Engineer: A glutamate on one strand of our target, a bacterial excinuclease ABC C subunit-like protein, meets both a side chain and the backbone of the starting nanobody.

The target is: MSRSYDVYILASRYRGTLYVGVTNDLPRRIAEHKAGAADGFTKKYNIKILVHVEEYSSILEARTREHVLKRWRRDWKIALIEKLNPDWRDLSNDL

The nanobody, numbered sequentially like the target, is: EVQLVESGGGLVQPGGSLRLSCAASGFLFGYRIMSWVRQAPGKGLEWIGRIGTTGTTYYNPSLESLVTISRDNSKNTLYLQMNSLRAEDTATYYCARGSASDSGGTIEADYWGQGTTVTVSS

Here is the predicted structure of the unmutated complex.
């Protein structure tokens, strides 16, 4: 059975506070974050803008990438985001 | 509207090389897994390979020595380089969104291009 997993980055605003997550249902997970129903940290700091996505066919690949990104320096995450999304647009409208 | 448009097919001599392109629009190309699939005349679909969002590639082992998949996310374009072509490589080549993995002999993708035909003529 083929499945899709997304590693994603949320931001509070342009170059704001960043959150890295992984999910098998990105539209639903983002809706949960926007409603404040997903994670205490993202609720507390209003981290709700979807600024980056990476799709994987394996949960192991996705979790490995998530762990790598969580350990990255902030400026590396910013460069990653800006490679495809220099304006930090909310990608959730394109899901 | 999601669109995938293949180009670059045509007639090529045995032993020759060809690069196919797939122009993508209507979705966040750089954030999606992309695949190539082919169908020889009178045959079923054959998975060629896929490329992930970070550039990692996976290939059908029987084709791995003949093909290279790449992508240019700034141009929303997927590529298939084929080398040392043989008559058996004659097929319609499809760009597909998703892994299109050959799990249990089933090839599935949510969007497909119309295909580009490659003919290898002796």
């Amino acid at each position: 059975m083929s499945r899709s997993y997304d590693v994603y980055i949320l931001a509070s605003r342009y170059r704001g506070t960043l959150y890295v997550g992984v999910t098998n249902d990105l539209p639903r997970r983002i809706a949960e974050h926007k409603a404040g129903a997903a994670d205490g940290f993202t609720k507390k700091y209003n981290i709700k803008i979807l600024v980056h996505v990476e799709e994987y066919s394996s949960i192991l690949e996705a979790r490995t990438r998530e762990h790598v990104l969580k350990r990255w320096r902030r400026d590396w995450k910013i460069a990653l985001i800006e490679k495809l999304n220099p304006d930090w647009r909310d990608l959730s409208n394109d899901l | 509207e999601v669109q995938l448009v293949e180009s670059g097919g045509g007639l090529v001599q045995p032993g020759g090389s060809l690069r196919l392109s797939c122009a993508a629009s209507g979705f966040l190309f750089g954030y999606r897994i992309m695949s190539w699939v082919r169908q020889a005349p009178g045959k079923g679909l054959e998975w060629i390979g896929r490329i992930g969002t970070t550039g990692t590639t996976y290939y059908n082992p029987s084709l791995e020595s003949l093909v290279t998949i790449s992508r240019d996310n700034s141009k929303n374009t997927l590529y298939l380089q084929m080398n040392s072509l043989r008559a058996e490589d004659t097929a319609t080549y499809y760009c597909a969104r998703g892994s299109a993995s050959d799990s249990g002999g089933t090839i599935e993708a949510d969007y497909w291009g119309q295909g580009t035909t490659v003919t290898v003529s002796s």

How do they fit together?

Analyst: That residue is Glu55, which meets Arg32 and Ile33 of the binder's CDR1 loop. CDR1 also covers a leucine-rich patch, while CDR2 lies beside the strand. All structures and binding changes here are computational predictions, not observations.

Engineer: The first step changes binder tyrosine 31 to tryptophan, arginine 50 to histidine and serine 99 to glutamate, one swap per CDR. What happens?

Analyst: Together they are predicted to weaken binding greatly. In the parent, the best design so far, Tyr31 rests against target His52, Val53, Leu84 and Leu91, and Arg50 hydrogen-bonds to target Ser57. The variant cannot be placed reliably, and no single swap can be blamed.

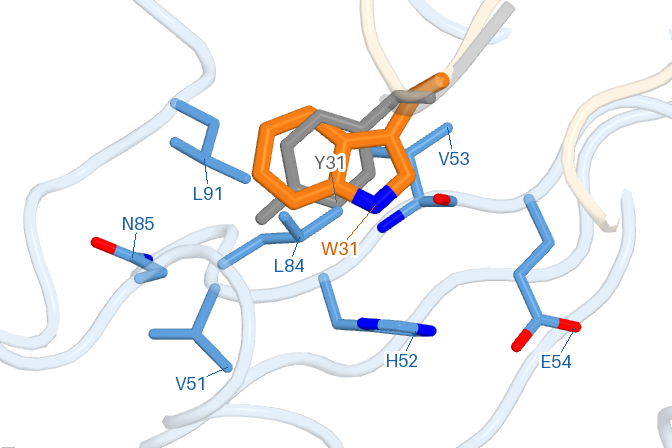
Tyrosine 31 to tryptophan, with the old side chain gray, the new one orange, and target residues including Val53, Leu84 and Leu91 blue. In every panel, a dashed line is a polar contact in that particular model; the text counts only contacts that most of the models share.

Engineer: What about glutamate 108 to leucine, in CDR3?

Analyst: It is predicted to be harmless, with no real gain. Leucine reaches target Ser2, where glutamate has no lasting contact, but the parent stays.

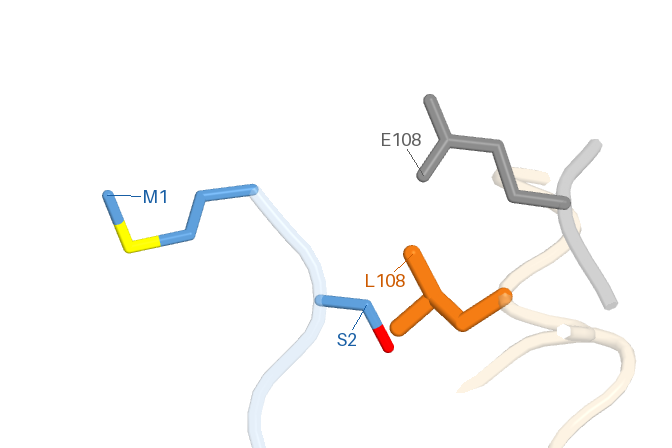
Glutamate 108 to leucine, with target Met1 and Ser2.

Engineer: And glycine 30 to proline in CDR1, with aspartate 102 to glutamate and aspartate 110 to threonine in CDR3?

Analyst: The modelled interaction gets stronger, and all three carry forward. Proline settles against target Leu84, which glycine only grazes, while neither CDR3 position holds a contact. Binder Arg32 gains a salt bridge to target Asp6, and binder Glu108 a hydrogen bond to the target's Met1 backbone. This step cannot apportion the credit.

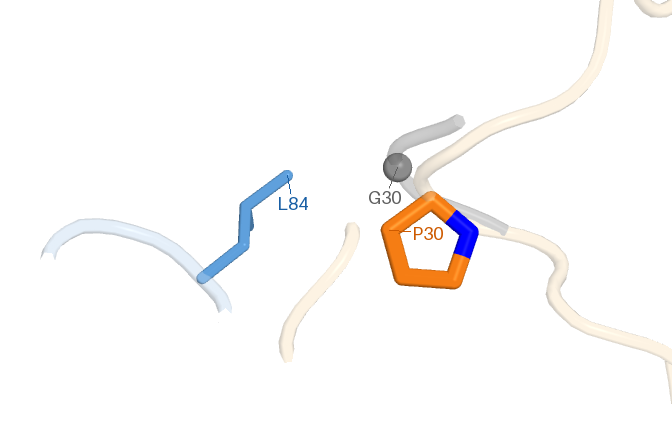
Glycine 30 to proline, with target Leu84.

Engineer: Leucine 28 to tryptophan and isoleucine 33 to phenylalanine in CDR1, plus threonine 54 to arginine in CDR2?

Analyst: That set is predicted to be very damaging. The parent's Leu28 lies against target Asp94, and its Ile33 against Glu55 and Tyr56. Larger side chains may crowd the interface, but no dependable complex emerges to show it.

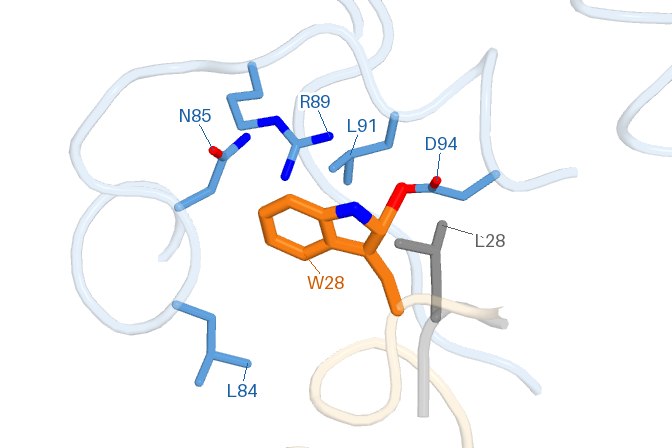
Leucine 28 to tryptophan, with target Leu84, Leu91 and Asp94.

Engineer: How about tyrosine 31 to arginine, isoleucine 33 to leucine and serine 99 to tyrosine?

Analyst: The calculation strongly disfavors them and finds no convincing arrangement. Arginine would bring charge into the hydrophobic patch, and the parent's Ser99 hydrogen bond to target Ser2 may be lost, though the cause remains uncertain.

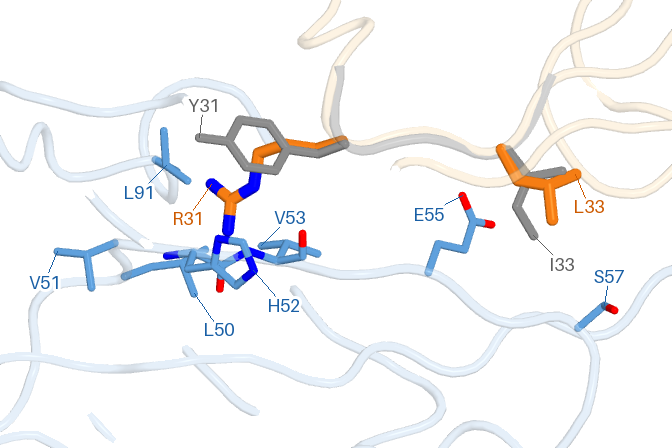
Tyrosine 31 to arginine and isoleucine 33 to leucine, overlaid on the parent's pose, with target Val53, Glu55 and Leu91.

Engineer: Threonine 54 to serine, alone?

Analyst: It is predicted to weaken binding. Threonine brushes target Glu54 and Tyr56, whereas serine keeps neither contact. Binder Arg50, Thr53 and Tyr58 also lose their contacts with target Ser57, Glu54 and Glu61, respectively, so threonine's methyl group may help seat CDR2.

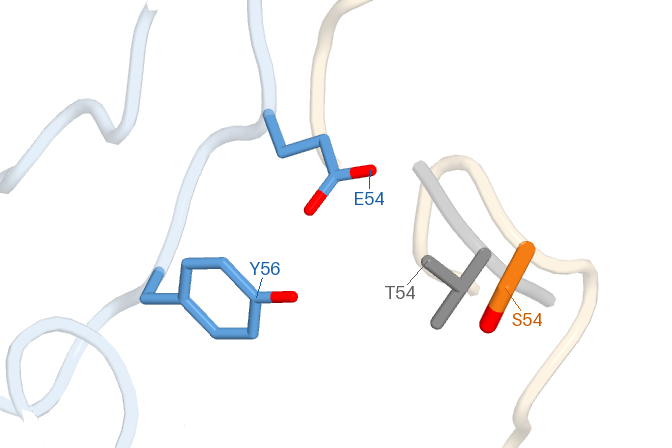
Threonine 54 to serine, with target Glu54 and Tyr56.

Engineer: What does serine 99 to lysine do?

Analyst: The modelled interaction gets weaker. Lysine leans on target Ser2 and bonds to the Arg3 backbone, but gives up serine's hydrogen bond to Ser2. A small polar group may fit better there.

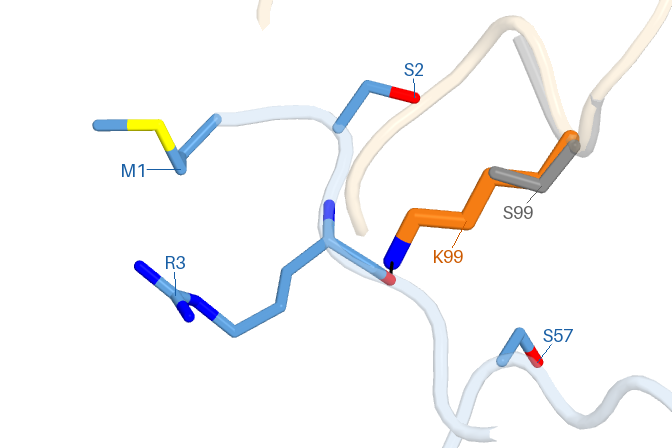
Serine 99 to lysine, with target Ser2 and Arg3.

Engineer: And tyrosine 31 to methionine, with serine 101 to asparagine in CDR3?

Analyst: The pair is predicted to be very harmful. Methionine still covers target Val53, Leu84 and Leu91 and adds a backbone hydrogen bond with Glu55, while asparagine loses only a glancing contact with target Ser2. These contacts don't explain the drop.

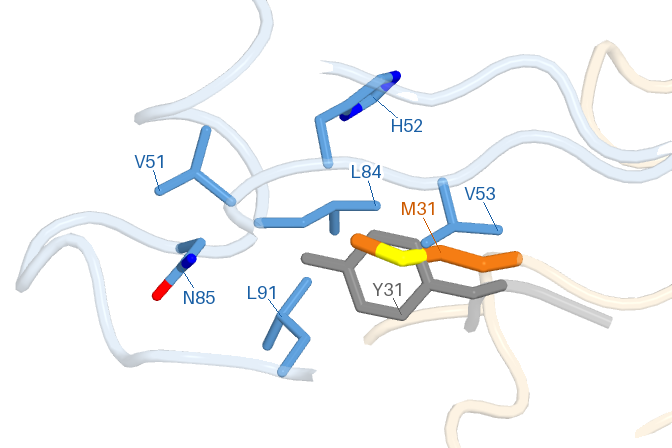
Tyrosine 31 to methionine, with target Val53, Leu84 and Leu91.

Engineer: Isoleucine 33 to tyrosine?

Analyst: This swap is predicted to weaken binding sharply. Isoleucine's backbone hydrogen bond to target Glu55 and its packing against Glu55 and Tyr56 dwindle to a faint touch. The binder shifts, losing contacts at Pro30, Arg50 and Thr53, which suggests the ring doesn't fit beside the strand.

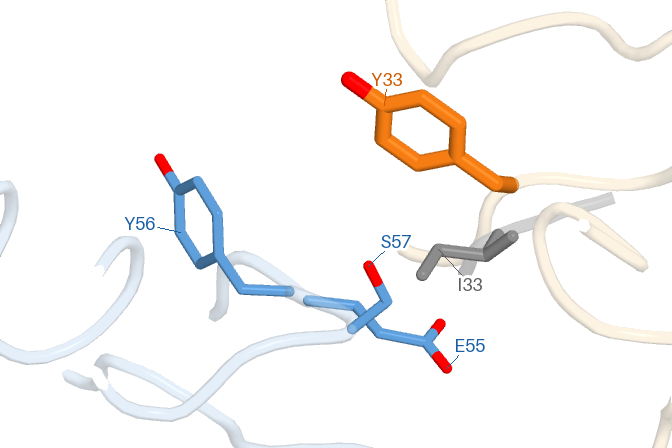
Isoleucine 33 to tyrosine, with target Glu55, Tyr56 and Ser57.

Engineer: Threonine 54 to leucine?

Analyst: It is predicted to be helpful and joins the parent. Leucine packs against target Glu54, which threonine only skims, and binder Thr53 gains a hydrogen bond to the target's Glu55 backbone. Glutamate has a nonpolar stem, which probably suits leucine.

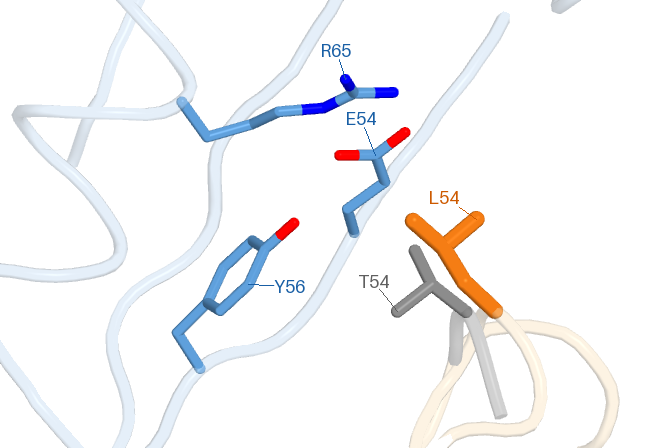
Threonine 54 to leucine, with target Glu54, Tyr56 and Arg65.

Engineer: What if a step returns threonine 110 to aspartate?

Analyst: The modelled interaction gets much weaker. Neither residue has a stable target contact, so the interface offers no explanation. The reversal does show that Thr110 matters in this parent, perhaps through loop shape or charge.

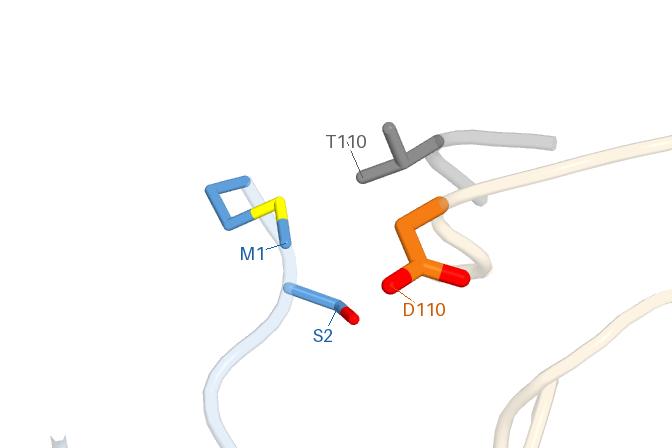
Threonine 110 to aspartate, with target Met1 and Ser2.

Engineer: How does arginine 32 to serine fare?

Analyst: It is heavily disfavored by the calculation. Arginine forms salt bridges with target Asp6 and Glu55, while serine hardly reaches Glu55. That acidic pair appears to need a long, positive side chain.

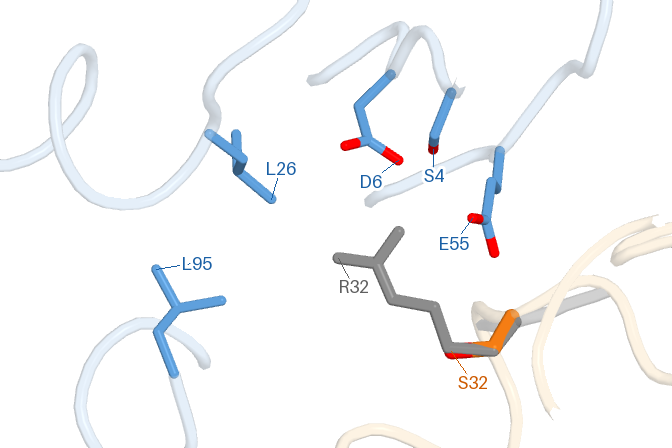
Arginine 32 to serine, with target Asp6 and Glu55.

Engineer: Leucine 28 to arginine, tyrosine 31 to leucine and, in CDR2, threonine 53 to lysine?

Analyst: They are predicted to be highly damaging, with no trustworthy placement. They put at risk the parent's packing on target Leu84, Leu91 and Asp94, along with its Thr53 hydrogen bond to the strand, but their effects cannot be separated.

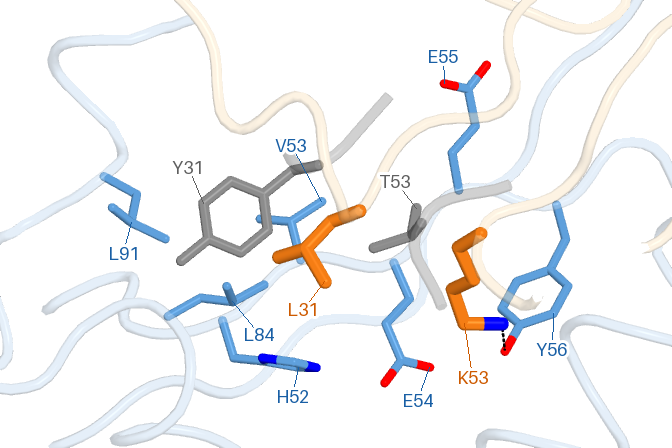
Tyrosine 31 to leucine and threonine 53 to lysine, with target Val53, Glu54, Glu55 and Leu91.

Engineer: Phenylalanine 29 to leucine in CDR1, with arginine 97 to lysine in CDR3?

Analyst: This step is predicted to strengthen binding, and both swaps are kept. Lysine hydrogen-bonds to the backbone of target Leu95, where arginine has no steady partner; position 29 has none before or after. Binder Phe27 and Tyr31 now pack against Leu95, and binder Leu28 trades packing on target Leu91 for a backbone hydrogen bond with Asp94. Together the swaps seem to secure the target's tail.

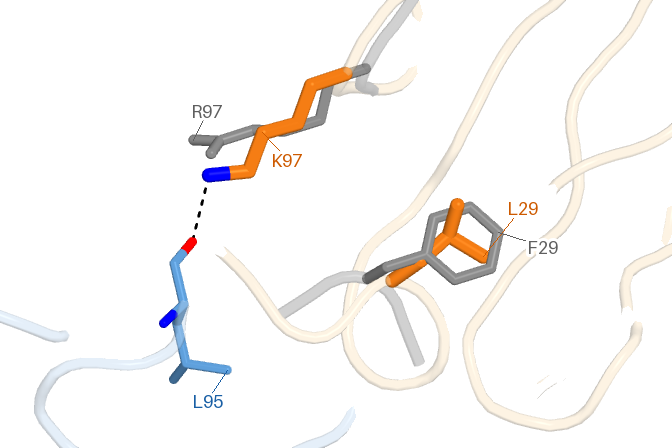
Arginine 97 to lysine and phenylalanine 29 to leucine, with target Leu95.

Engineer: Tyrosine 31 to phenylalanine, arginine 32 to serine and leucine 54 to serine?

Analyst: The modelled interaction gets far weaker, leaving no reliable structure. Serine is already disfavored at both 32 and 54, so losing the salt bridges and the packing on target Glu54 could suffice. Phenylalanine's own effect is unknown.

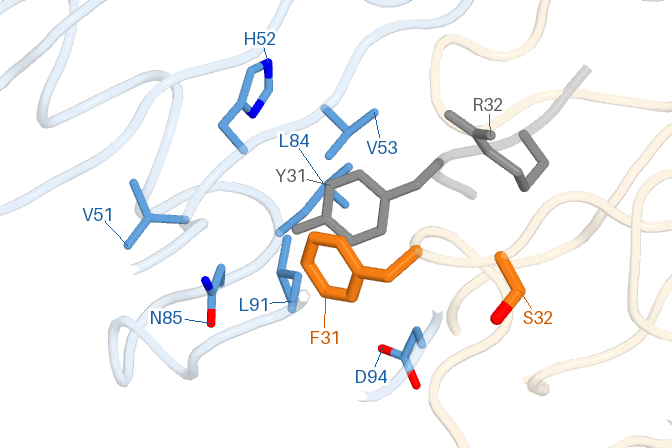
Tyrosine 31 to phenylalanine and arginine 32 to serine, with target Val53, Leu84 and Leu91.

Engineer: And arginine 32 to leucine?

Analyst: It is predicted to be severely harmful, and the binder finds no clear position. Leucine might mimic arginine's packing on target Glu55 and Leu95, but cannot form its salt bridges. As with serine, the missing charge is the likely cause.

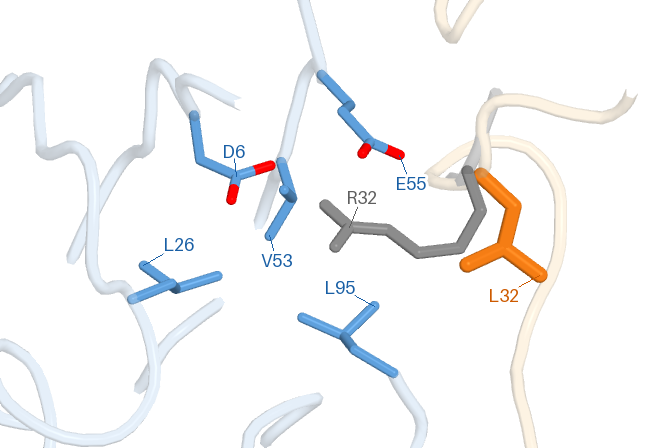
Arginine 32 to leucine, overlaid on the parent's pose, with target Asp6, Glu55 and Leu95.

Engineer: Which design comes out best?

Analyst: The one carrying Leu29, Pro30, Leu54, Lys97, Glu102 and Thr110. It is predicted to bind far more strongly than the start, with a confidently modelled interface.

Its sequence is: EVQLVESGGGLVQPGGSLRLSCAASGFLLPYRIMSWVRQAPGKGLEWIGRIGTLGTTYYNPSLESLVTISRDNSKNTLYLQMNSLRAEDTATYYCAKGSASESGGTIEATYWGQGTTVTVSS

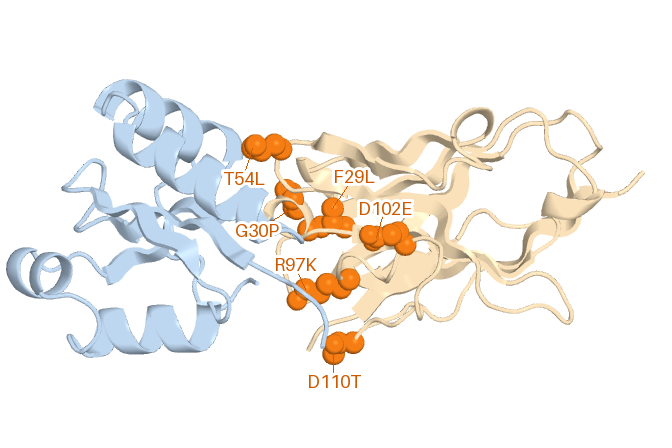
The whole final complex, with the target pale blue, the binder pale orange and side chains that differ from the start as orange spheres.

Engineer: So what does this target want from a binder?

Analyst: The predictions favor an interface built on CDR1: tyrosine at 31 over the hydrophobic patch, arginine at 32 between target Asp6 and Glu55, and isoleucine at 33 along the strand. In CDR2 they favor leucine at 54 against target Glu54, with Arg50 and Thr53 supplying hydrogen bonds. Proline at 30 against target Leu84 and lysine at 97 toward the tail are favored too, though only as parts of combined steps.

In CDR3, the predictions prefer a small polar serine to lysine at 99, and threonine to aspartate at 110. They argue against removing the charge at 32, putting a bulky ring at 33, or shrinking 54 to serine.